The binder covers a surface on ribosome-recycling factor, the bacterial protein that helps take ribosomes apart after translation ends. One side of this surface is a helix rich in acidic and polar side chains. The other is made of strands and loops, where greasy side chains sit beside polar ones and two aromatic rings stand exposed. A good partner therefore has to offer both charge and grease, each in the right place.

All the structures here are computer models, and every effect on binding is an estimate from them that no experiment has tested.

Target, ribosome-recycling factor: MSDFIRTKQDAFEQAIEHYRLDIQTLRTGRATPVLVEHIQVEAYGTFQPMLSVASINVPDPQTLVIEPWDRSILKNIETAIQKSGLGINPVIQQNIVRLSMPQMTEENRKNLARQLGEKSEAAKVAVRKIREEIRQEIVQREKDKEISEDEKFAQQEELDKTTKEYTGKIEQMDKDKEAEIMKI

Starting binder: MSEEEISRRMLFHFYKMIEKLNEENVTYYAVVMSTGDGPALQQAYYELLRKMLGGRISEEFLRELKEAGNFLQFFRVILKYREAFRKAAEEALQ

In silico complex, binder last:
């Protein structure tokens, strides 16, 4: 019974991680590996995210250092960052690519807060869409007599509780990111 | 540069990424790997592992990798067979 809802947790977890990635692309002037991990790099005849081809370090709060496992793709990494729309010019130094975060302005801060609100609402919509898909499956299983009416009710209550837990996570992540934006 | 050298480099990078993979970050890694054409990239890694590690890992491991419907399932198969993967990859990169 709770086992059915447990089998659906991966969809909710993926929505949360997608939201986390989405808000981490909101550049706050602090260096963090998630800013670049998703950037598509041409390597070995295919496009791959930076995560799979490089080690990413933050030696100080304003600096990202990207060290490819294979020096031969160093220029491809530079190109991918230039084309990514991140707005930071990469600098190649020996076997690494270095990114320096620019200063935050009040106009940038206001724009980030607006974007955060839009992304937070989109994430909640995605979670509610997952809930609705699961709810329809529960109803169908009762109609097919795979579960009883009592089991349907119990699973729907568990689904609503789970959905509230995940929307609560989104709200907490929103608060944490908003606080990060206001500090800078 | 030979196709075999390219495959070895791809395997090496994948092996290094898998060293960092665990139950706490597997979903994030799967989401990141899926930001582009996730299905195409997953298929490319499946073919790489079949080519480079076939004969060093069980048919069951290979079959579970082939049947994984997304990167999350794919990575969880690798976590399930982590020691076999590590040994096979190290031998292939030797």

The starting binder, the first parent, was a 94-residue helical minibinder. Its helix 1 ran past the target's Y44, W69 and D70, with M17 reaching L51 and S52. Helix 2 lay between the target's acidic helix (E13, Q14, E17) and the strand residues P49 and L51. Binder residues L41 and Y45 met target Q48, while L72 and R76 met target D10. Each mutant below was compared with the parent of the moment, and an edit was carried forward only if its mutant became the new parent.

## I6→K/M17→F

This mutant, with both edits in helix 1, was inferior to the parent by the score. Binder I6 had packed on target Y44, and K6 still did. M17 had packed on target L51 and S52, whereas F17 kept only L51. Binder V32 gained a contact with target L21, which evidently did not compensate. The bulkier, stiffer ring may have suited the spot less well than methionine, but the two edits were not separated. The parent stayed.

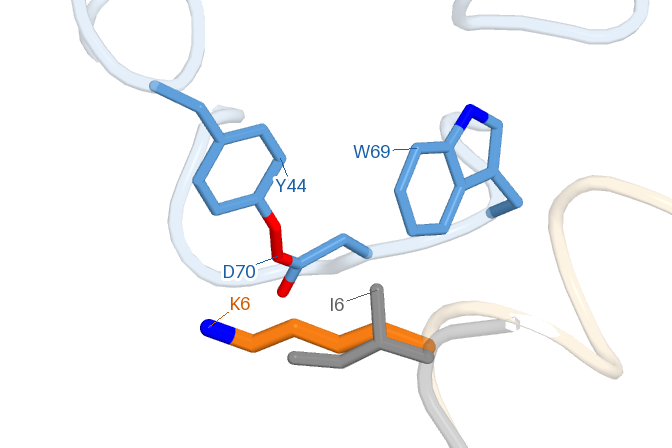
I6→K near target Y44, W69 and D70, with the old side chain in gray, the new one in orange and the target's residues in blue, the old binder laid onto the new pose. The close-ups each come from a single predicted structure, whose polar contacts are dashed; a bond that most other predictions lack is treated as absent in the text.

## Y28→R

The edit at Y28, in helix 2, was predicted to be tolerated, with a score about level with the parent's. Y28 had packed on target E17 and E37 and hydrogen-bonded to E37. R28 gave up that packing for a salt bridge with E37. A positive charge facing an acid plausibly made up for the lost ring contacts. The parent was kept.

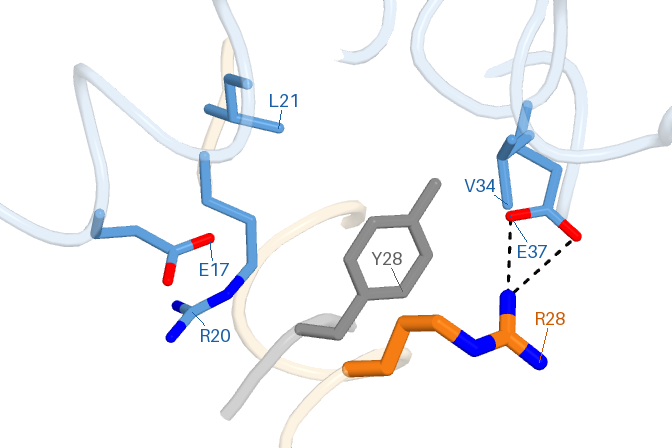
Y28→R beside target E17, R20, L21, V34 and E37.

## I6→K/T35→S

This pair scored above the parent and became the new parent. K6 now only grazed target Y44, where I6 had packed. In helix 2, T35 had hydrogen-bonded to target Q40; S35 kept that bond and added one from its side chain to the backbone of target H38. Binder R9 also gained a hydrogen bond to target S72. The extra polar contacts may have helped, but the gain belongs to the pair. K6 had also been present in the inferior first mutant, so it did not guarantee a gain.

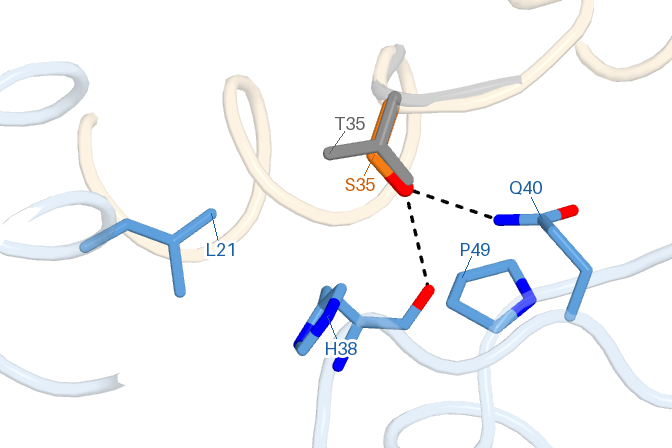
T35→S near target L21, H38, Q40 and P49.

## R9→K

Swapping one positive side chain for another in helix 1 left predicted affinity essentially unchanged. R9 had packed on target Y44 and D70, formed a salt bridge with D70 and hydrogen-bonded to S72. K9 kept everything except the bond to S72. The retained charge opposite D70 probably explains why so little moved. The edit was not carried forward.

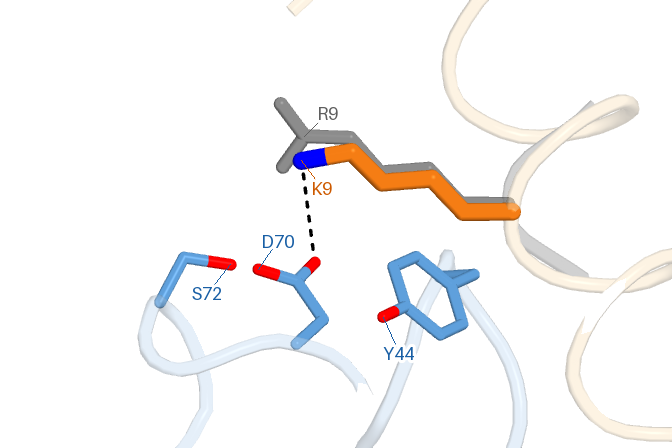
R9→K beside target Y44, D70 and S72.

## M33→F/R50→K

Together, these edits were predicted to be tolerated, neither helping nor hurting noticeably. F33, in helix 2, packed on target P49 and S52 just as M33 had. Position 50, in helix 3, had no steady contact with the target before or after. Elsewhere, binder R9 lost its hydrogen bond to target S72, and M17 lost its packing on S52. One large hydrophobic side chain seems to have stood in for another. The parent did not change.

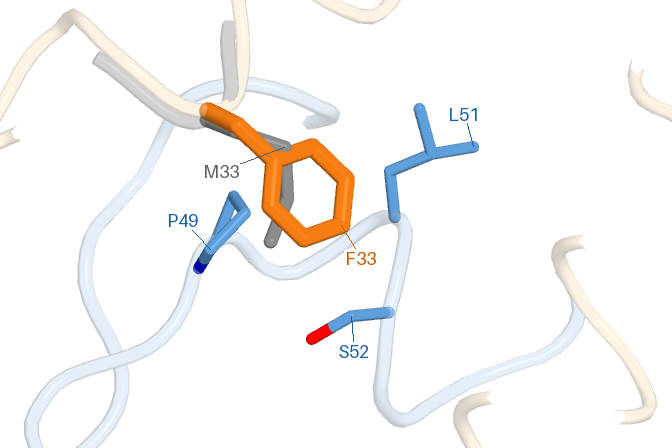
M33→F against target P49, L51 and S52, from the mutant that also carried R50→K.

## R9→S/M10→I

This helix 1 pair scored below the parent. R9 had supplied packing on target Y44 and D70, the salt bridge with D70 and the hydrogen bond to S72; S9 had none of these and packed on target W69 instead. M10 had lightly brushed target Y44, T46 and Q48, while I10 packed on Y44. Loss of the positive charge opposite D70 is a likely cause, though M10→I may have contributed. Neither edit was kept.

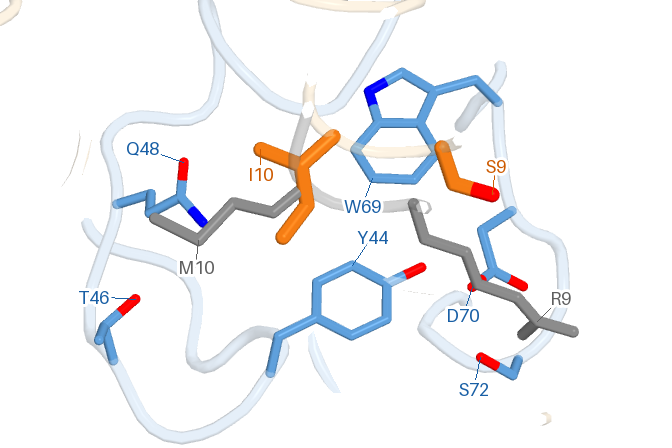
R9→S/M10→I near target Y44, T46, Q48, W69, D70 and S72.

## M33→F

Tested without R50→K, this edit again scored level with the parent. F33 kept the packing on target P49 and S52, and the same two contacts disappeared elsewhere: binder R9 to target S72, and binder M17 to target S52. The match with the earlier pair suggests that R50→K had added little, as expected for a residue with no steady target contact. The parent carried on with M33.

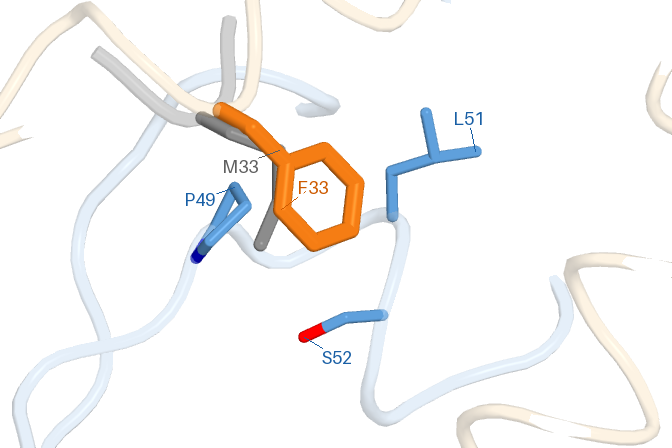
M33→F alone, against target P49, L51 and S52.

## R9→S/M33→K

This combination was predicted to be highly damaging, falling far below the parent. The model did not settle on a reliable placement for the binder, so the new contacts cannot be read. What was at stake is clearer: R9's salt bridge with target D70, and M33's packing on target P49 and S52. Losing a charge in one place while putting one on a greasy contact in the other could plausibly hurt twice, but the shares are unknown. The parent stayed.

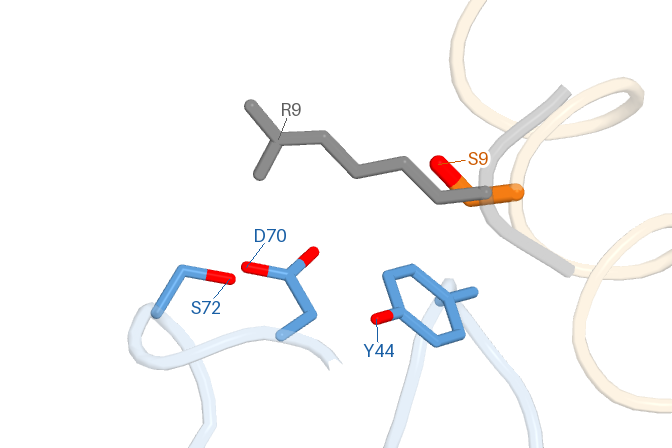
R9→S near target Y44, D70 and S72, from the mutant that also carried M33→K.

## H13→S

This single edit in helix 1 was superior to the parent by the score, and it was carried forward. H13 had packed on target Y44, V53 and W69, and its side chain had hydrogen-bonded to the backbone of D70. S13 packed only on W69 but formed a hydrogen bond to Y44, and binder M10 now packed on Y44 as well. A small polar side chain may simply fit better here, although the contact list alone, with several losses, would not have made the gain obvious.

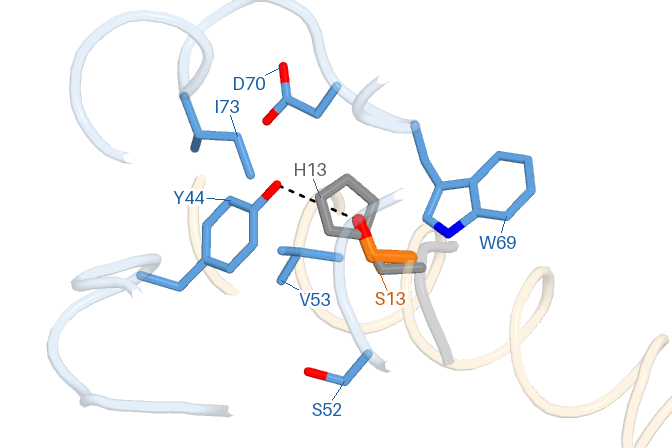
H13→S among target Y44, S52, V53, W69, D70 and I73.

## K20→Q

Predicted affinity was neither clearly higher nor clearly lower for this helix 1 edit. K20 had only brushed target S55 and W69, and Q20 touched W69 just as lightly. With so little contact at stake, losing the positive charge apparently mattered little. The parent kept K20.

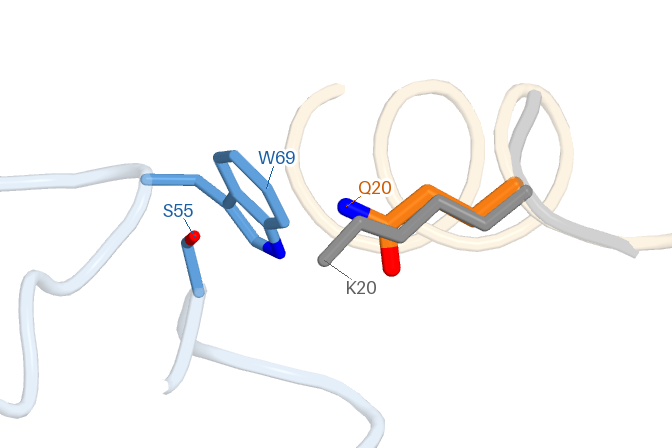
K20→Q near target S55 and W69.

## K6→E/M17→I

This mutant was expected to reduce affinity relative to the parent. E6 packed on target Y44, where K6 had only light contact. I17 kept M17's packing on target S52 but lost L51, while binder Y45 gained packing on target Q48. The shorter isoleucine may reach less of the surface than methionine. The switch from positive to negative at position 6 could also have contributed, and this mutant cannot separate the two. Both edits were dropped.

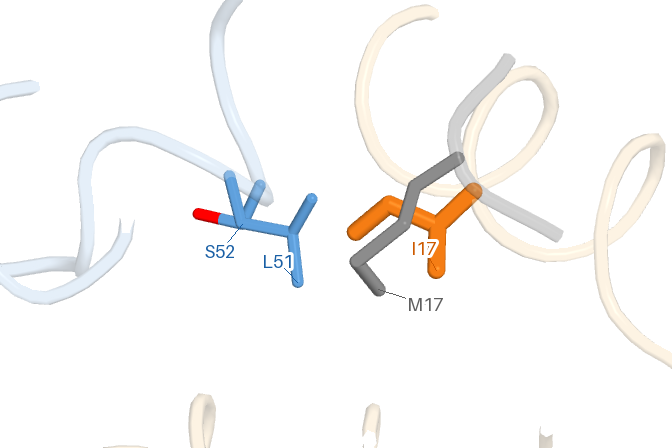
M17→I beside target L51 and S52, from the mutant that also carried K6→E.

## M17→P

Here position 17 changed alone, and the mutant scored below the parent. P17 held on to target S52 but lost L51. Binder R9 lost its hydrogen bond to target S72. There were gains too: S13 hydrogen-bonded to target Q48, S35's side chain bonded to the backbone of target H38, and Y45 packed on Q48. They did not rescue the score. Proline tends to disrupt helices, a plausible cost in the middle of helix 1. The parent remained.

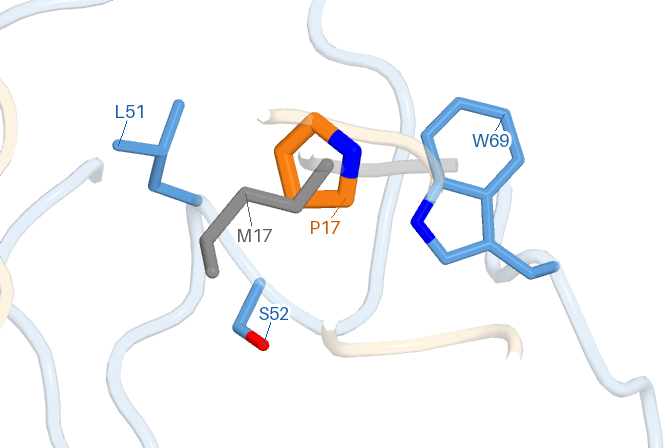
M17→P near target L51, S52 and W69.

## S13→D

The edit from serine to aspartate was predicted to be severely damaging, with a score far below the parent's. S13 had hydrogen-bonded to target Y44 and packed on W69; with D13, the model gave no trustworthy pose from which to read contacts. Both side chains are small and polar, so the added negative charge, close to the target's own D70, is the likeliest culprit. S13 was retained.

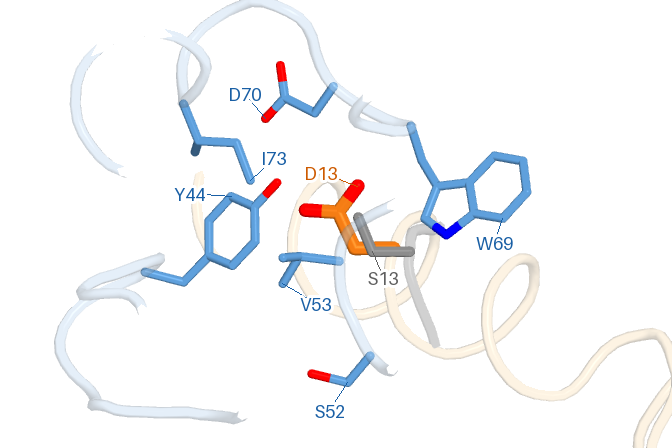
S13→D among target Y44, S52, V53, W69, D70 and I73, the mutant laid onto the earlier design's pose.

## F14→D/V32→A

This pair, split between helices 1 and 2, scored far below the parent. F14 had lightly touched target S52, and V32 had packed on target P49 and L51. The mutant's binding pose was too uncertain to show what replaced them. Exchanging a large aromatic for a charged side chain, and valine for the smaller alanine, strips away hydrophobic surface, a reasonable explanation for the pair but not for either edit alone. The parent was unchanged.

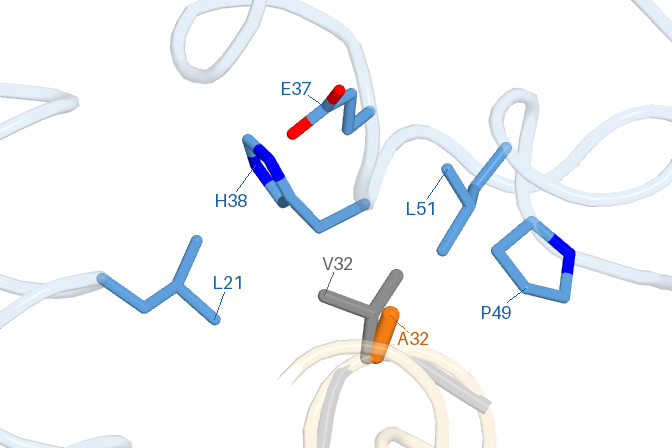
V32→A near target L21, E37, H38, P49 and L51, from the mutant that also carried F14→D, laid onto the earlier design's pose.

## T27→N

This helix 2 edit was predicted to be tolerated, with no meaningful shift in score. T27 had packed on target E13, Q14 and E17. N27 kept packing on E13 and formed a hydrogen bond to target D10. The new polar contact may have offset the lost packing. The parent kept T27.

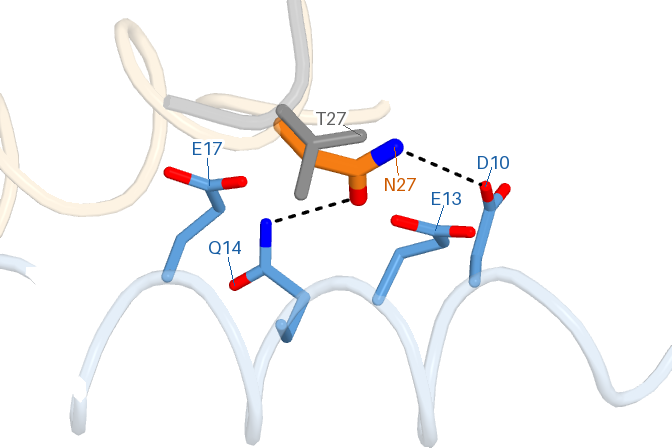
T27→N beside target D10, E13, Q14 and E17.

## S35→D

Aspartate at position 35 scored about the same as the parent's serine. S35 had hydrogen-bonded to target Q40, whereas D35 only skimmed target H38. Losing that bond at so little cost suggests that it contributed modestly in this context. The edit was not adopted.

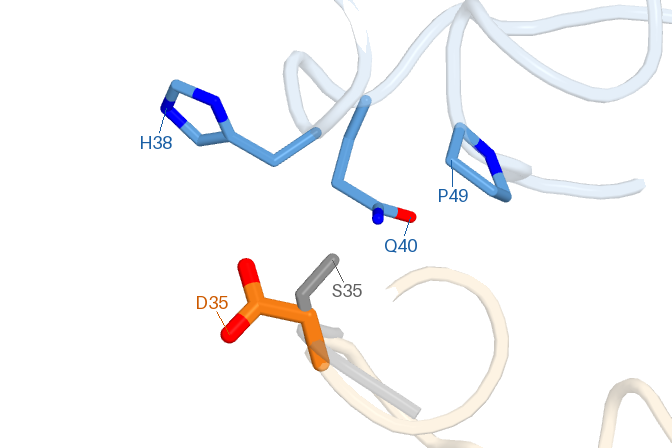
S35→D near target H38, Q40 and P49.

## What this target wants from a binder

The best design overall was the parent that came out of H13→S. It carried I6→K, T35→S and H13→S, and it scored far above the starting binder.

Final binder: MSEEEKSRRMLFSFYKMIEKLNEENVTYYAVVMSSGDGPALQQAYYELLRKMLGGRISEEFLRELKEAGNFLQFFRVILKYREAFRKAAEEALQ

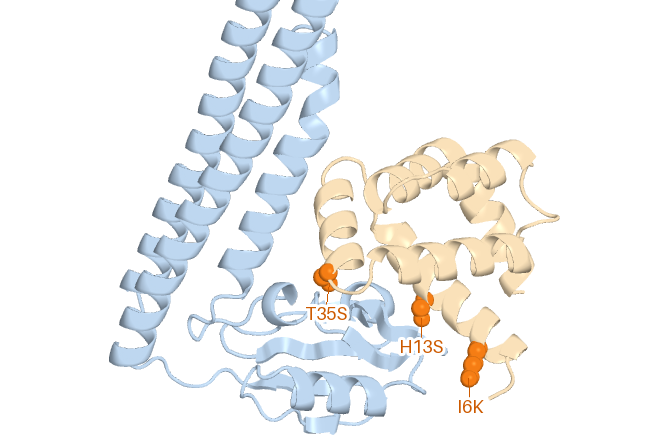
The whole final complex, with the target in pale blue, the binder in pale orange and the side chains that differ from the start as orange spheres.

The predictions favor a positive charge at binder position 9, facing target D70. Lysine served about as well as arginine, while both mutants with serine there lost ground, each alongside a second edit. Position 13 favors a small, uncharged polar side chain beside target Y44 and W69: serine outscored histidine, and aspartate was severely damaging.

Position 17 favors methionine against target L51 and S52. Phenylalanine, isoleucine and proline all appeared in inferior mutants, though only proline was tested alone. Position 33 wants a large hydrophobic side chain on target P49 and S52, with methionine and phenylalanine equivalent; lysine failed there, but only in company with R9→S. Keeping F14 and V32 hydrophobic also looks prudent, since changing both was very costly.

Positions 20, 27, 28 and 35 tolerated the single edits tried, so they offer some freedom. At position 6, lysine sat in the best design, but its own contribution was never isolated. Above all, the predictions favor avoiding a negative charge near target D70, a proline within helix 1 and the loss of grease facing P49 and L51.